# Substitutions in a minibinder against an autophagy-related protein

The target is a eukaryotic autophagy-related protein.

Target sequence: MKSSFKSEYPFEKRKAEAERISQKFQNRIPVICEKVEKSDVPDIDKRKYLVPGDLTVGQFVYVIRKRIMLPPEKAIFIFVNDTLPPTASLMSAVYQEHKDKDGFLYVTYSGENTFGSNTFQF

Starting binder sequence: QDEDLENYEVVVIIVEPLEDDPDPDVGLLYPMPPVPLGNGITIADVRRRYAGYPEVYFILERRPQ

In silico complex, binder last:
């Protein structure tokens, strides 16, 4: 299992990469897509995507579920800053609101849509 | 059935690696113009049009009015 993108690369390298992408690819959003650590869905083989700003969240989710070969009966959920963006939202709108200080948009995916209750063990 | 096709289009998304990029784990997504269905055009026709691409996704969506 790979370390997270943020743990593998120092901030200055990530920031330089996002700036390079922005200069080379107009109208592309640099996205890091990673699995929620404890989710039982498959890992994704590539985590960095250059995404057109007019792609919808739903279209992006479709690509992700196909790349991980998720069976059609299994659900997938996409999170940005621990919230579920609306599927009709444009990726450019999500980027504007949620981009990281390093210039990447960080997206996580999970087979579960539960918050908080599964994180407590006493 | 077939009369319902004219209400739909196929969004085509191609994924390619970045050639000459130092990071081999990058997926470049670029959409193609959506392809309206109907008038003899089916999903199979759209799939054939893009058969030369190693990674391409076809998303069926209702056409805007």
């Amino acid at each position: 299992m790979k370390s997270s993108f943020k743990s593998e690369y120092p901030f200055e390298k990530r920031k330089a990469e996002a700036e390079r992408i922005s200069q080379k690819f107009q109208n592309r959003i640099p996205v890091i897509c990673e699995k929620v650590e404890k989710s039982d869905v498959p890992d994704i083989d590539k985590r960095k995507y250059l995404v057109p700003g007019d792609l919808t969240v739903g279209q992006f989710v479709y690509v992700i579920r196909k790349r991980i070969m998720l069976p059609p009966e299994k659900a997938i959920f996409i999170f940005v800053n621990d919230t579920l963006p609306p599927t009709a939202s444009l990726m450019s709108a999500v980027y504007q609101e949620h981009k990281d200080k390093d210039g990447f948009l960080y997206v996580t995916y999970s087979g579960e849509n539960t918050f908080g209750s599964n994180t407590f063990q006493f | 059935q077939d009369e319902d096709l004219e209400n739909y289009e196929v969004v085509v998304i191609i994924v390619e690696p970045l050639e000459d990029d130092p990071d081999p784990d990058v997926g470049l997504l670029y959409p193609m113009p959506p392809v309206p269905l109907g008038n003899g055009i089916t999903i199979a026709d759209v799939r054939r049009r893009y058969a030369g691409y190693p990674e391409v996704y076809f998303i069926l969506e209702r056409r805007p009015q």

All structures and binding changes described here are computed predictions, not measurements.

## V26L and E55I

If the binder takes on V26L and E55I, its engagement with the target will likely be impaired. Binder V26 packs against target K48 and L50, while binder E55 forms a salt bridge with target R67 that isoleucine cannot make. The mutant has no reliable pose, so neither substitution can be singled out. The starting sequence remains the working design.

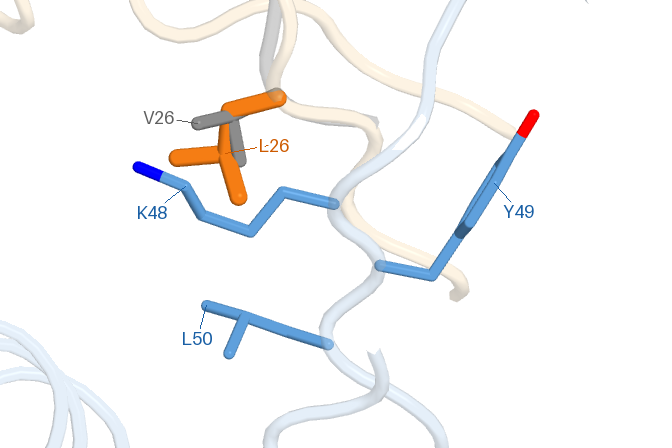
V26L beside target K48, Y49 and L50, with the old side chain gray, the new one orange and target residues blue. Each close-up shows one of several predicted models, with close polar atoms joined by dashes; the text follows the consensus of the predictions, so the two can differ.

## L18F, L29S and E61K

Combining L18F, L29S and E61K worsens predicted affinity, and the mutant is dropped. Its placement is uncertain. Serine may be too small and polar to replace binder L29, which packs on target Y49 and V63, but the substitutions also alter binder L18, against target F25 and L50, and binder E61, hydrogen-bonded to target Q59.

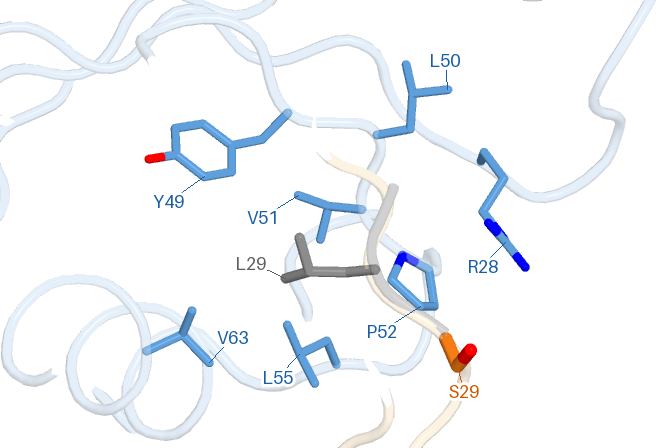
L29S with target R28, Y49, L50 and V63 among its surroundings.

## G27W and P31Q

All told, the G27W and P31Q mutant is predicted to bind more strongly, and it becomes the working design. Binder W27 keeps glycine's backbone hydrogen bonds to target K48 and L50 and adds packing on target K46 and Y49. Binder Q31 rests on target L55, whereas proline lay on target P52. Covering more surface with a large ring plausibly helps, though the substitutions are not tested separately.

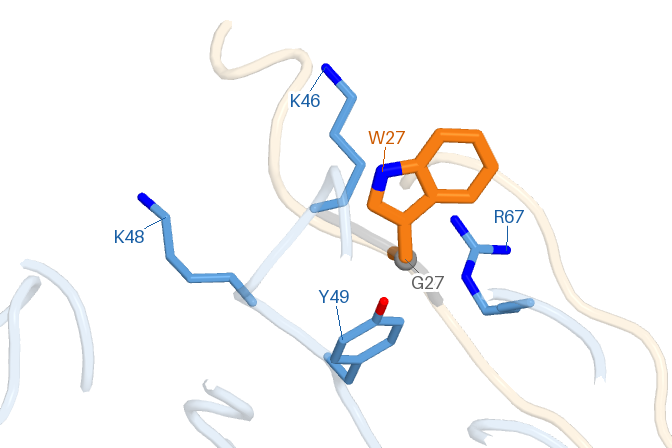
G27W beside target K46, K48, Y49 and R67.

## V26P, W27P and L29Y

With V26P, W27P and L29Y, engagement will likely be severely impaired, so none is kept. No dependable pose emerges. Proline at binder position 27 removes both the aromatic ring and the amide hydrogen, which could disrupt backbone pairing with target K48 and L50. Tyrosine may also fit poorly where binder L29 meets target Y49 and V63.

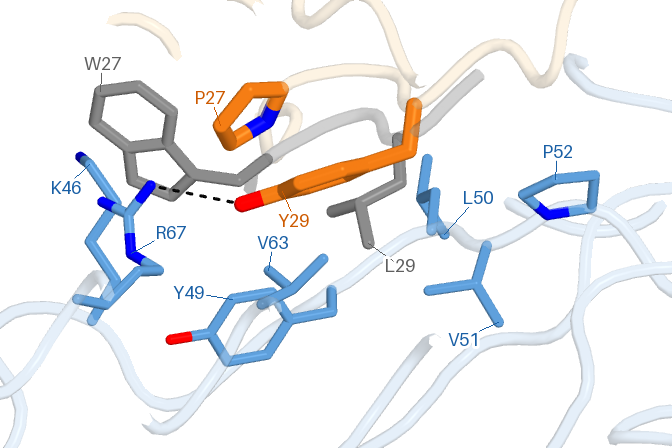
L29Y and W27P near target K46, Y49, L50 and V63.

## D23V, V26E and E61L

Predicted affinity falls sharply with D23V, V26E and E61L, and the working design stands. The mutant cannot be placed with confidence. Its substitutions remove the acid paired with target K48, put a charge where valine packs on target I21 and L50, and take away a hydrogen-bond partner for target Q59. Any of these could contribute.

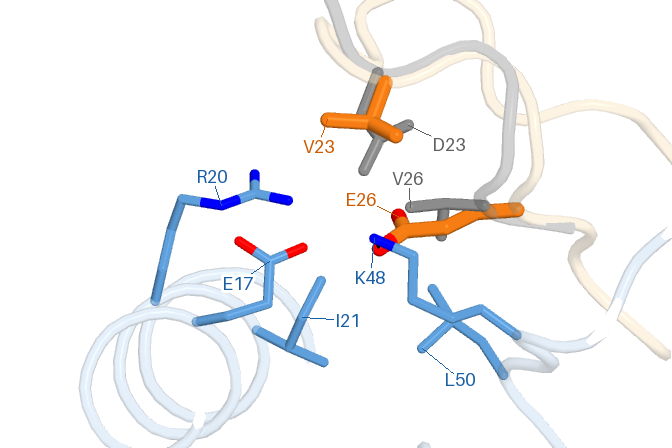
V26E and D23V with target E17, R20, I21, K48 and L50.

## L18Q, F58R and I59V

Overall, the L18Q, F58R and I59V mutant is predicted to bind far more weakly and is set aside. With its pose unresolved, only the old contacts offer clues. Glutamine adds polarity where binder L18 meets target F25 and L50, and valine shortens a side chain lying on target Q59 and Y62. Binder F58 bonds to target Y62 through its backbone, leaving arginine's effect unclear.

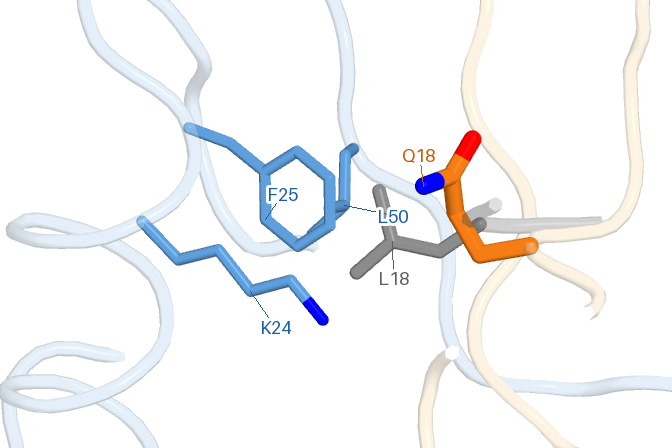
L18Q beside target K24, F25 and L50.

## L28R, L29V and E61L

Introducing L28R, L29V and E61L will likely impair engagement, and the mutant is not retained. Binder L28 packs on target F25, R28 and L50, but arginine only grazes L50. Binder V29 keeps the backbone pairing with target L50 but packs on target V51 instead of Y49 and V63. Binder L61 loses the hydrogen bond to target Q59. Poorer hydrophobic coverage is a reasonable explanation.

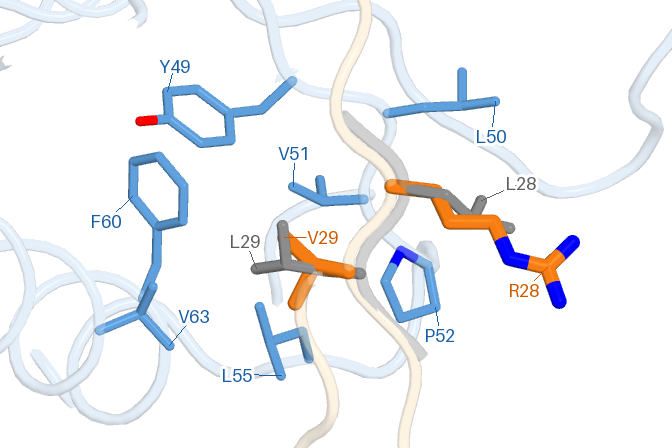
L29V and L28R near target Y49, L50, V51 and V63.

## D20E, Q31N and E61I

For D20E, Q31N and E61I, computed affinity declines, leaving the working design unchanged. Binder E20 gains a salt bridge with target K24, and binder N31 a hydrogen bond to target D54. However, binder I61 cannot hydrogen-bond to target Q59, and binder D21 exchanges its bridge with target K24 for a position near the like-charged target E17. These costs apparently outweigh the gains.

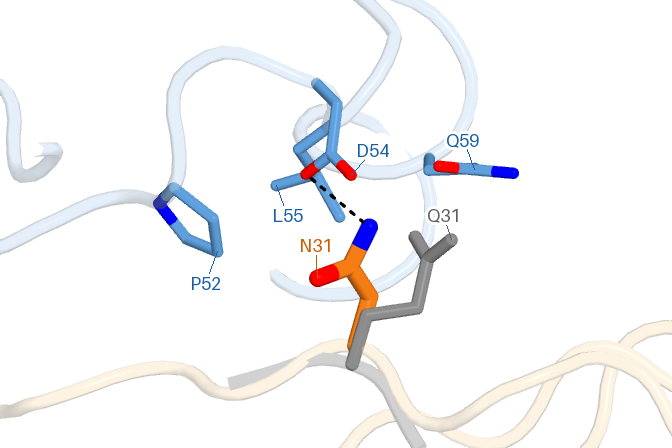
Q31N with target P52, D54, L55 and Q59.

## L28K and I59S

On balance, the L28K and I59S mutant is expected to bind more weakly, and it is discarded. Binder K28 still packs on target F25 and L50 but brings a positive charge close to target R28. Binder S59 keeps contact with target Y62 and loses target Q59. Both repulsion and reduced packing may matter.

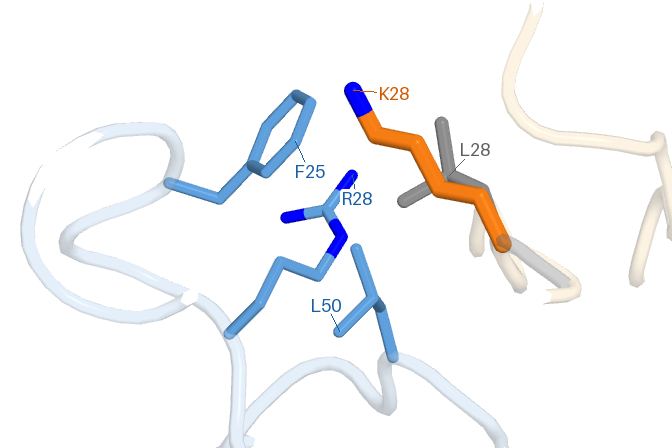
L28K beside target F25, R28 and L50.

## D25N, Y30L and M32K

If the binder acquires D25N, Y30L and M32K, engagement will likely be greatly enhanced. This mutant becomes the working design, and its pose shifts. Where tyrosine only brushed the target, binder L30 pairs with the backbone of target L50 and packs on target V51 and V63. It largely assumes the role of binder L29, suggesting that the strand slides by one residue.

Binder K32, replacing a methionine without stable contacts, packs on target L55 and hydrogen-bonds to target Q59 and the D54 backbone. Binder N25 trades a salt bridge with target K46 for hydrogen bonds to target Y9 and K48. Binder W27 now reaches target E17 and I21, while binder V26 withdraws. The gain probably reflects this whole rearrangement.

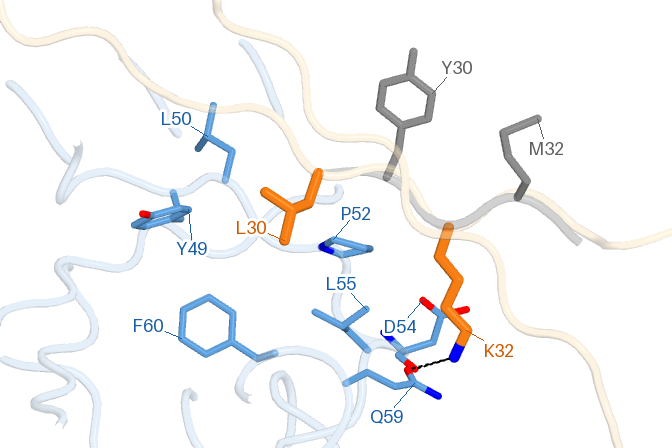
Y30L and M32K near target L50, D54, L55 and Q59.

## V11R, D21L and F58H

Modelled affinity is much worse with V11R, D21L and F58H, which are not carried forward. Arginine loses the packing of binder V11 on target Q59, and neighbouring binder I13 loses target L55 and Q59. Positions 21 and 58 of the binder make little contact before or after, so disturbed packing along the first strand is the most visible candidate cause.

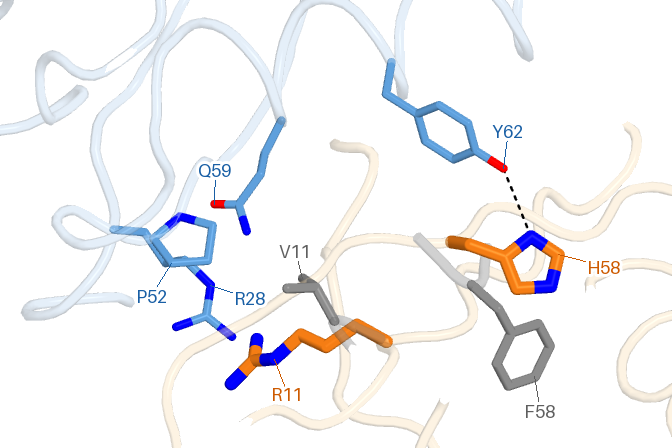
F58H and V11R with target R28, P52, Q59 and Y62.

## V26A and F58Y

Taken together, V26A and F58Y leave predicted binding about the same, and the working design stays. Old and new residues alike merely skim the target, at K46 and K48 for binder position 26 and at Y62 for binder position 58. In this pose, neither side chain seems to contribute much.

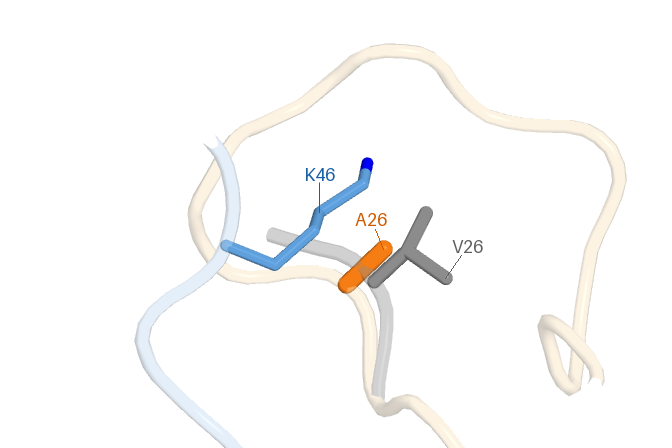
V26A beside target K46.

## L30E and K32S

Should the binder take on L30E and K32S, engagement will likely be greatly impaired, so both are rejected. Binder E30 forms a salt bridge with target R28 but gives up the pairing with target L50 and the packing on target V51 and V63. Binder S32 loses all of lysine's steady contacts. The pose shifts and binder V26 returns to target K48 and L50, suggesting that L30 and K32 help hold the strand in its newer position.

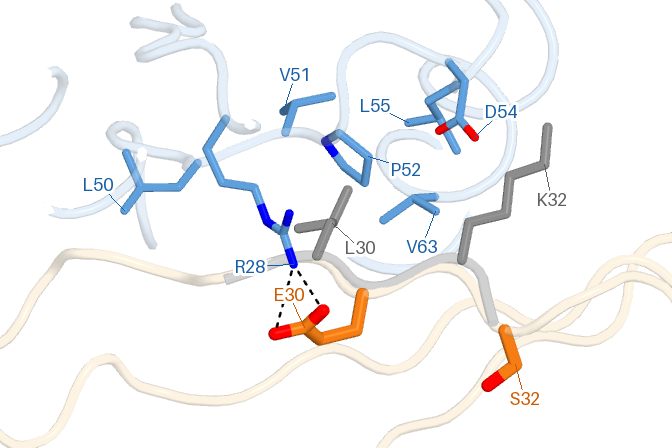
L30E and K32S near target R28, V51, D54, L55 and V63.

## E16S, L29Y and P33E

Predicted affinity improves with E16S, L29Y and P33E, and this mutant becomes the working design. Binder position 29 now faces target F25, R28 and L50, a different setting from the one in which tyrosine was first tried. Y29 preserves leucine's packing there and adds a hydrogen bond to target R28. Binder positions 16 and 33 have no lasting contacts before or after, although indirect effects remain possible.

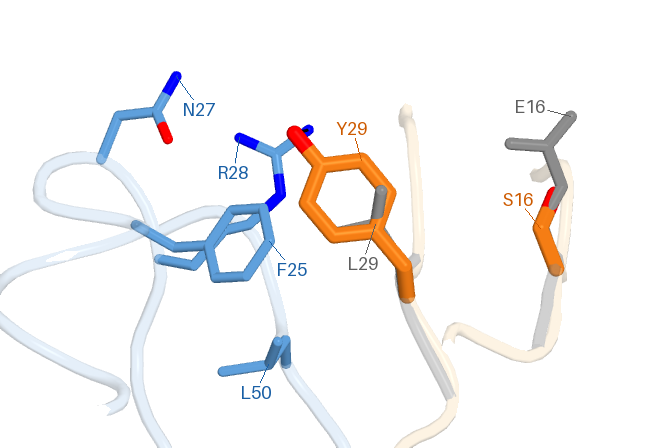
L29Y with target F25, N27, R28 and L50.

## D21E and D23E

All told, the D21E and D23E mutant is predicted to bind far more weakly and is not adopted. It has no trustworthy pose. Neither aspartate in this binder loop holds a steady target contact, and both substitutions conserve charge, so the contacts do not explain the result.

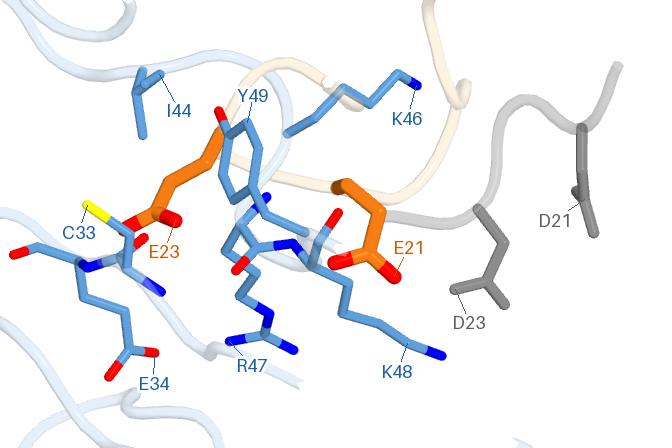
D21E and D23E, laid onto the earlier design's pose, near target K46, R47 and K48.

## E19D, V26G and Y29L

With E19D, V26G and Y29L, engagement will likely be preserved, and the working design is kept. Binder positions 19 and 26 remain peripheral. Binder L29 retains the packing on target F25, R28 and L50 without tyrosine's hydrogen bond, while the binder loop gains bonds to target K46 and R47. Either these compensate, or tyrosine's bond matters little.

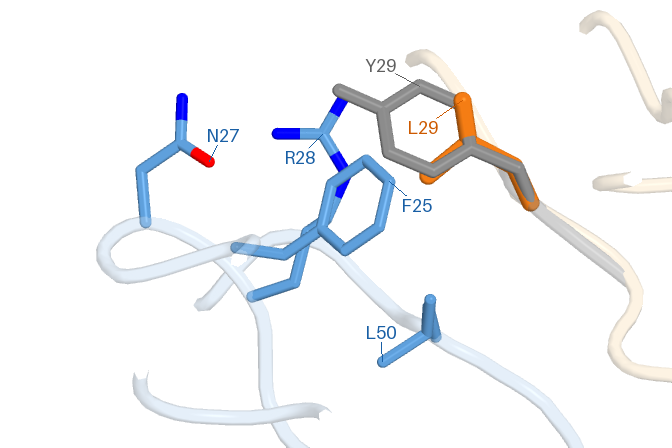
Y29L with target F25, N27, R28 and L50.

## I13T, K32L and F58L

Computed affinity drops steeply with I13T, K32L and F58L, and the working design is unchanged. The binder adopts a different pose. Binder I13 packs on target L55, Q59 and V63, whereas threonine only brushes target I21. Binder L32 lacks the amine needed for lysine's hydrogen bonds to target D54 and Q59, and neither it nor binder L58 holds a stable contact. Weakened anchoring around target L55 and Q59 may explain the move.

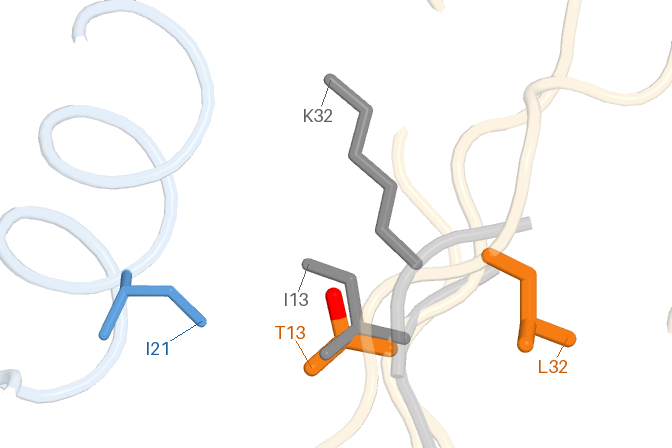
K32L and I13T, with the old binder laid onto the new pose and target I21 drawn.

## V26P, F58L and E61Q

Overall, the V26P, F58L and E61Q mutant is expected to bind about as strongly and does not replace the working design. Binder Q61 keeps the hydrogen bond to target Q59, suggesting that this contact needs no charge. Binder P26 stays peripheral, and binder L58 only grazes target Y62, losing a backbone bond. Since F58L is tolerated here, I13T and K32L are the likelier causes of the preceding loss.

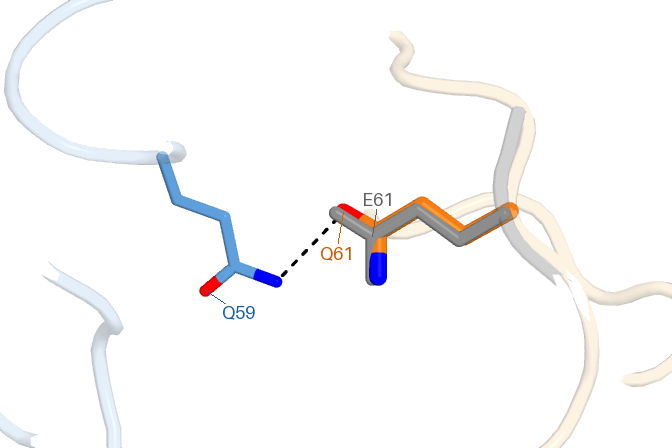
E61Q beside target Q59.

## The resulting design

The best design carries E16S, D25N, G27W, L29Y, Y30L, P31Q, M32K and P33E. It is predicted to bind far better than the starting binder, with a confidently modelled interface.

Final binder sequence: QDEDLENYEVVVIIVSPLEDDPDPNVWLYLQKEPVPLGNGITIADVRRRYAGYPEVYFILERRPQ

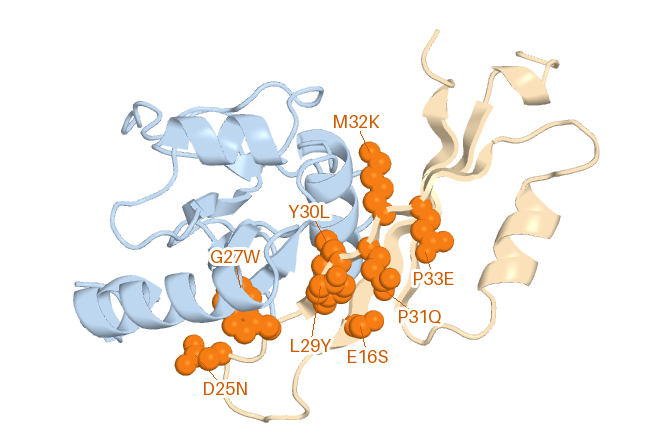
The whole final complex, with the target pale blue, the binder pale orange and side chains that differ from the start as orange spheres.

## What the predictions favor

The predictions favor a binder strand whose backbone pairs with target K48 and L50, with hydrophobic side chains on either side. Binder W27 supplies a large aromatic ring against target I21, P30, K48, Y49, L50 and F104, and hydrogen-bonds to target E17. Binder L28 covers target K46, Y49 and R67. Tyrosine or leucine at binder position 29 covers target F25, R28 and L50, and binder L30 packs on target V51 and V63.

Around this core, they favor a long hydrogen-bond donor at binder position 32 for target D54 and Q59, and hydrophobic residues at binder positions 11, 13, 57 and 59 against the patch formed by target L55, Q59, Y62 and V63. Polar support comes from binder N25 with target Y9 and K48, binder E55 with target R67, and glutamate or glutamine at binder position 61 with target Q59. Binder positions 26 and 58 tolerate some variation in the final pose.

The predictions disfavor proline where the backbone must pair, charged or small polar residues at the hydrophobic anchors, loss of the donor at binder position 32, and lengthening binder D21 and D23 together. Because every mutant combines substitutions, these preferences are inferences, and they depend on which target surface each residue faces in a given pose.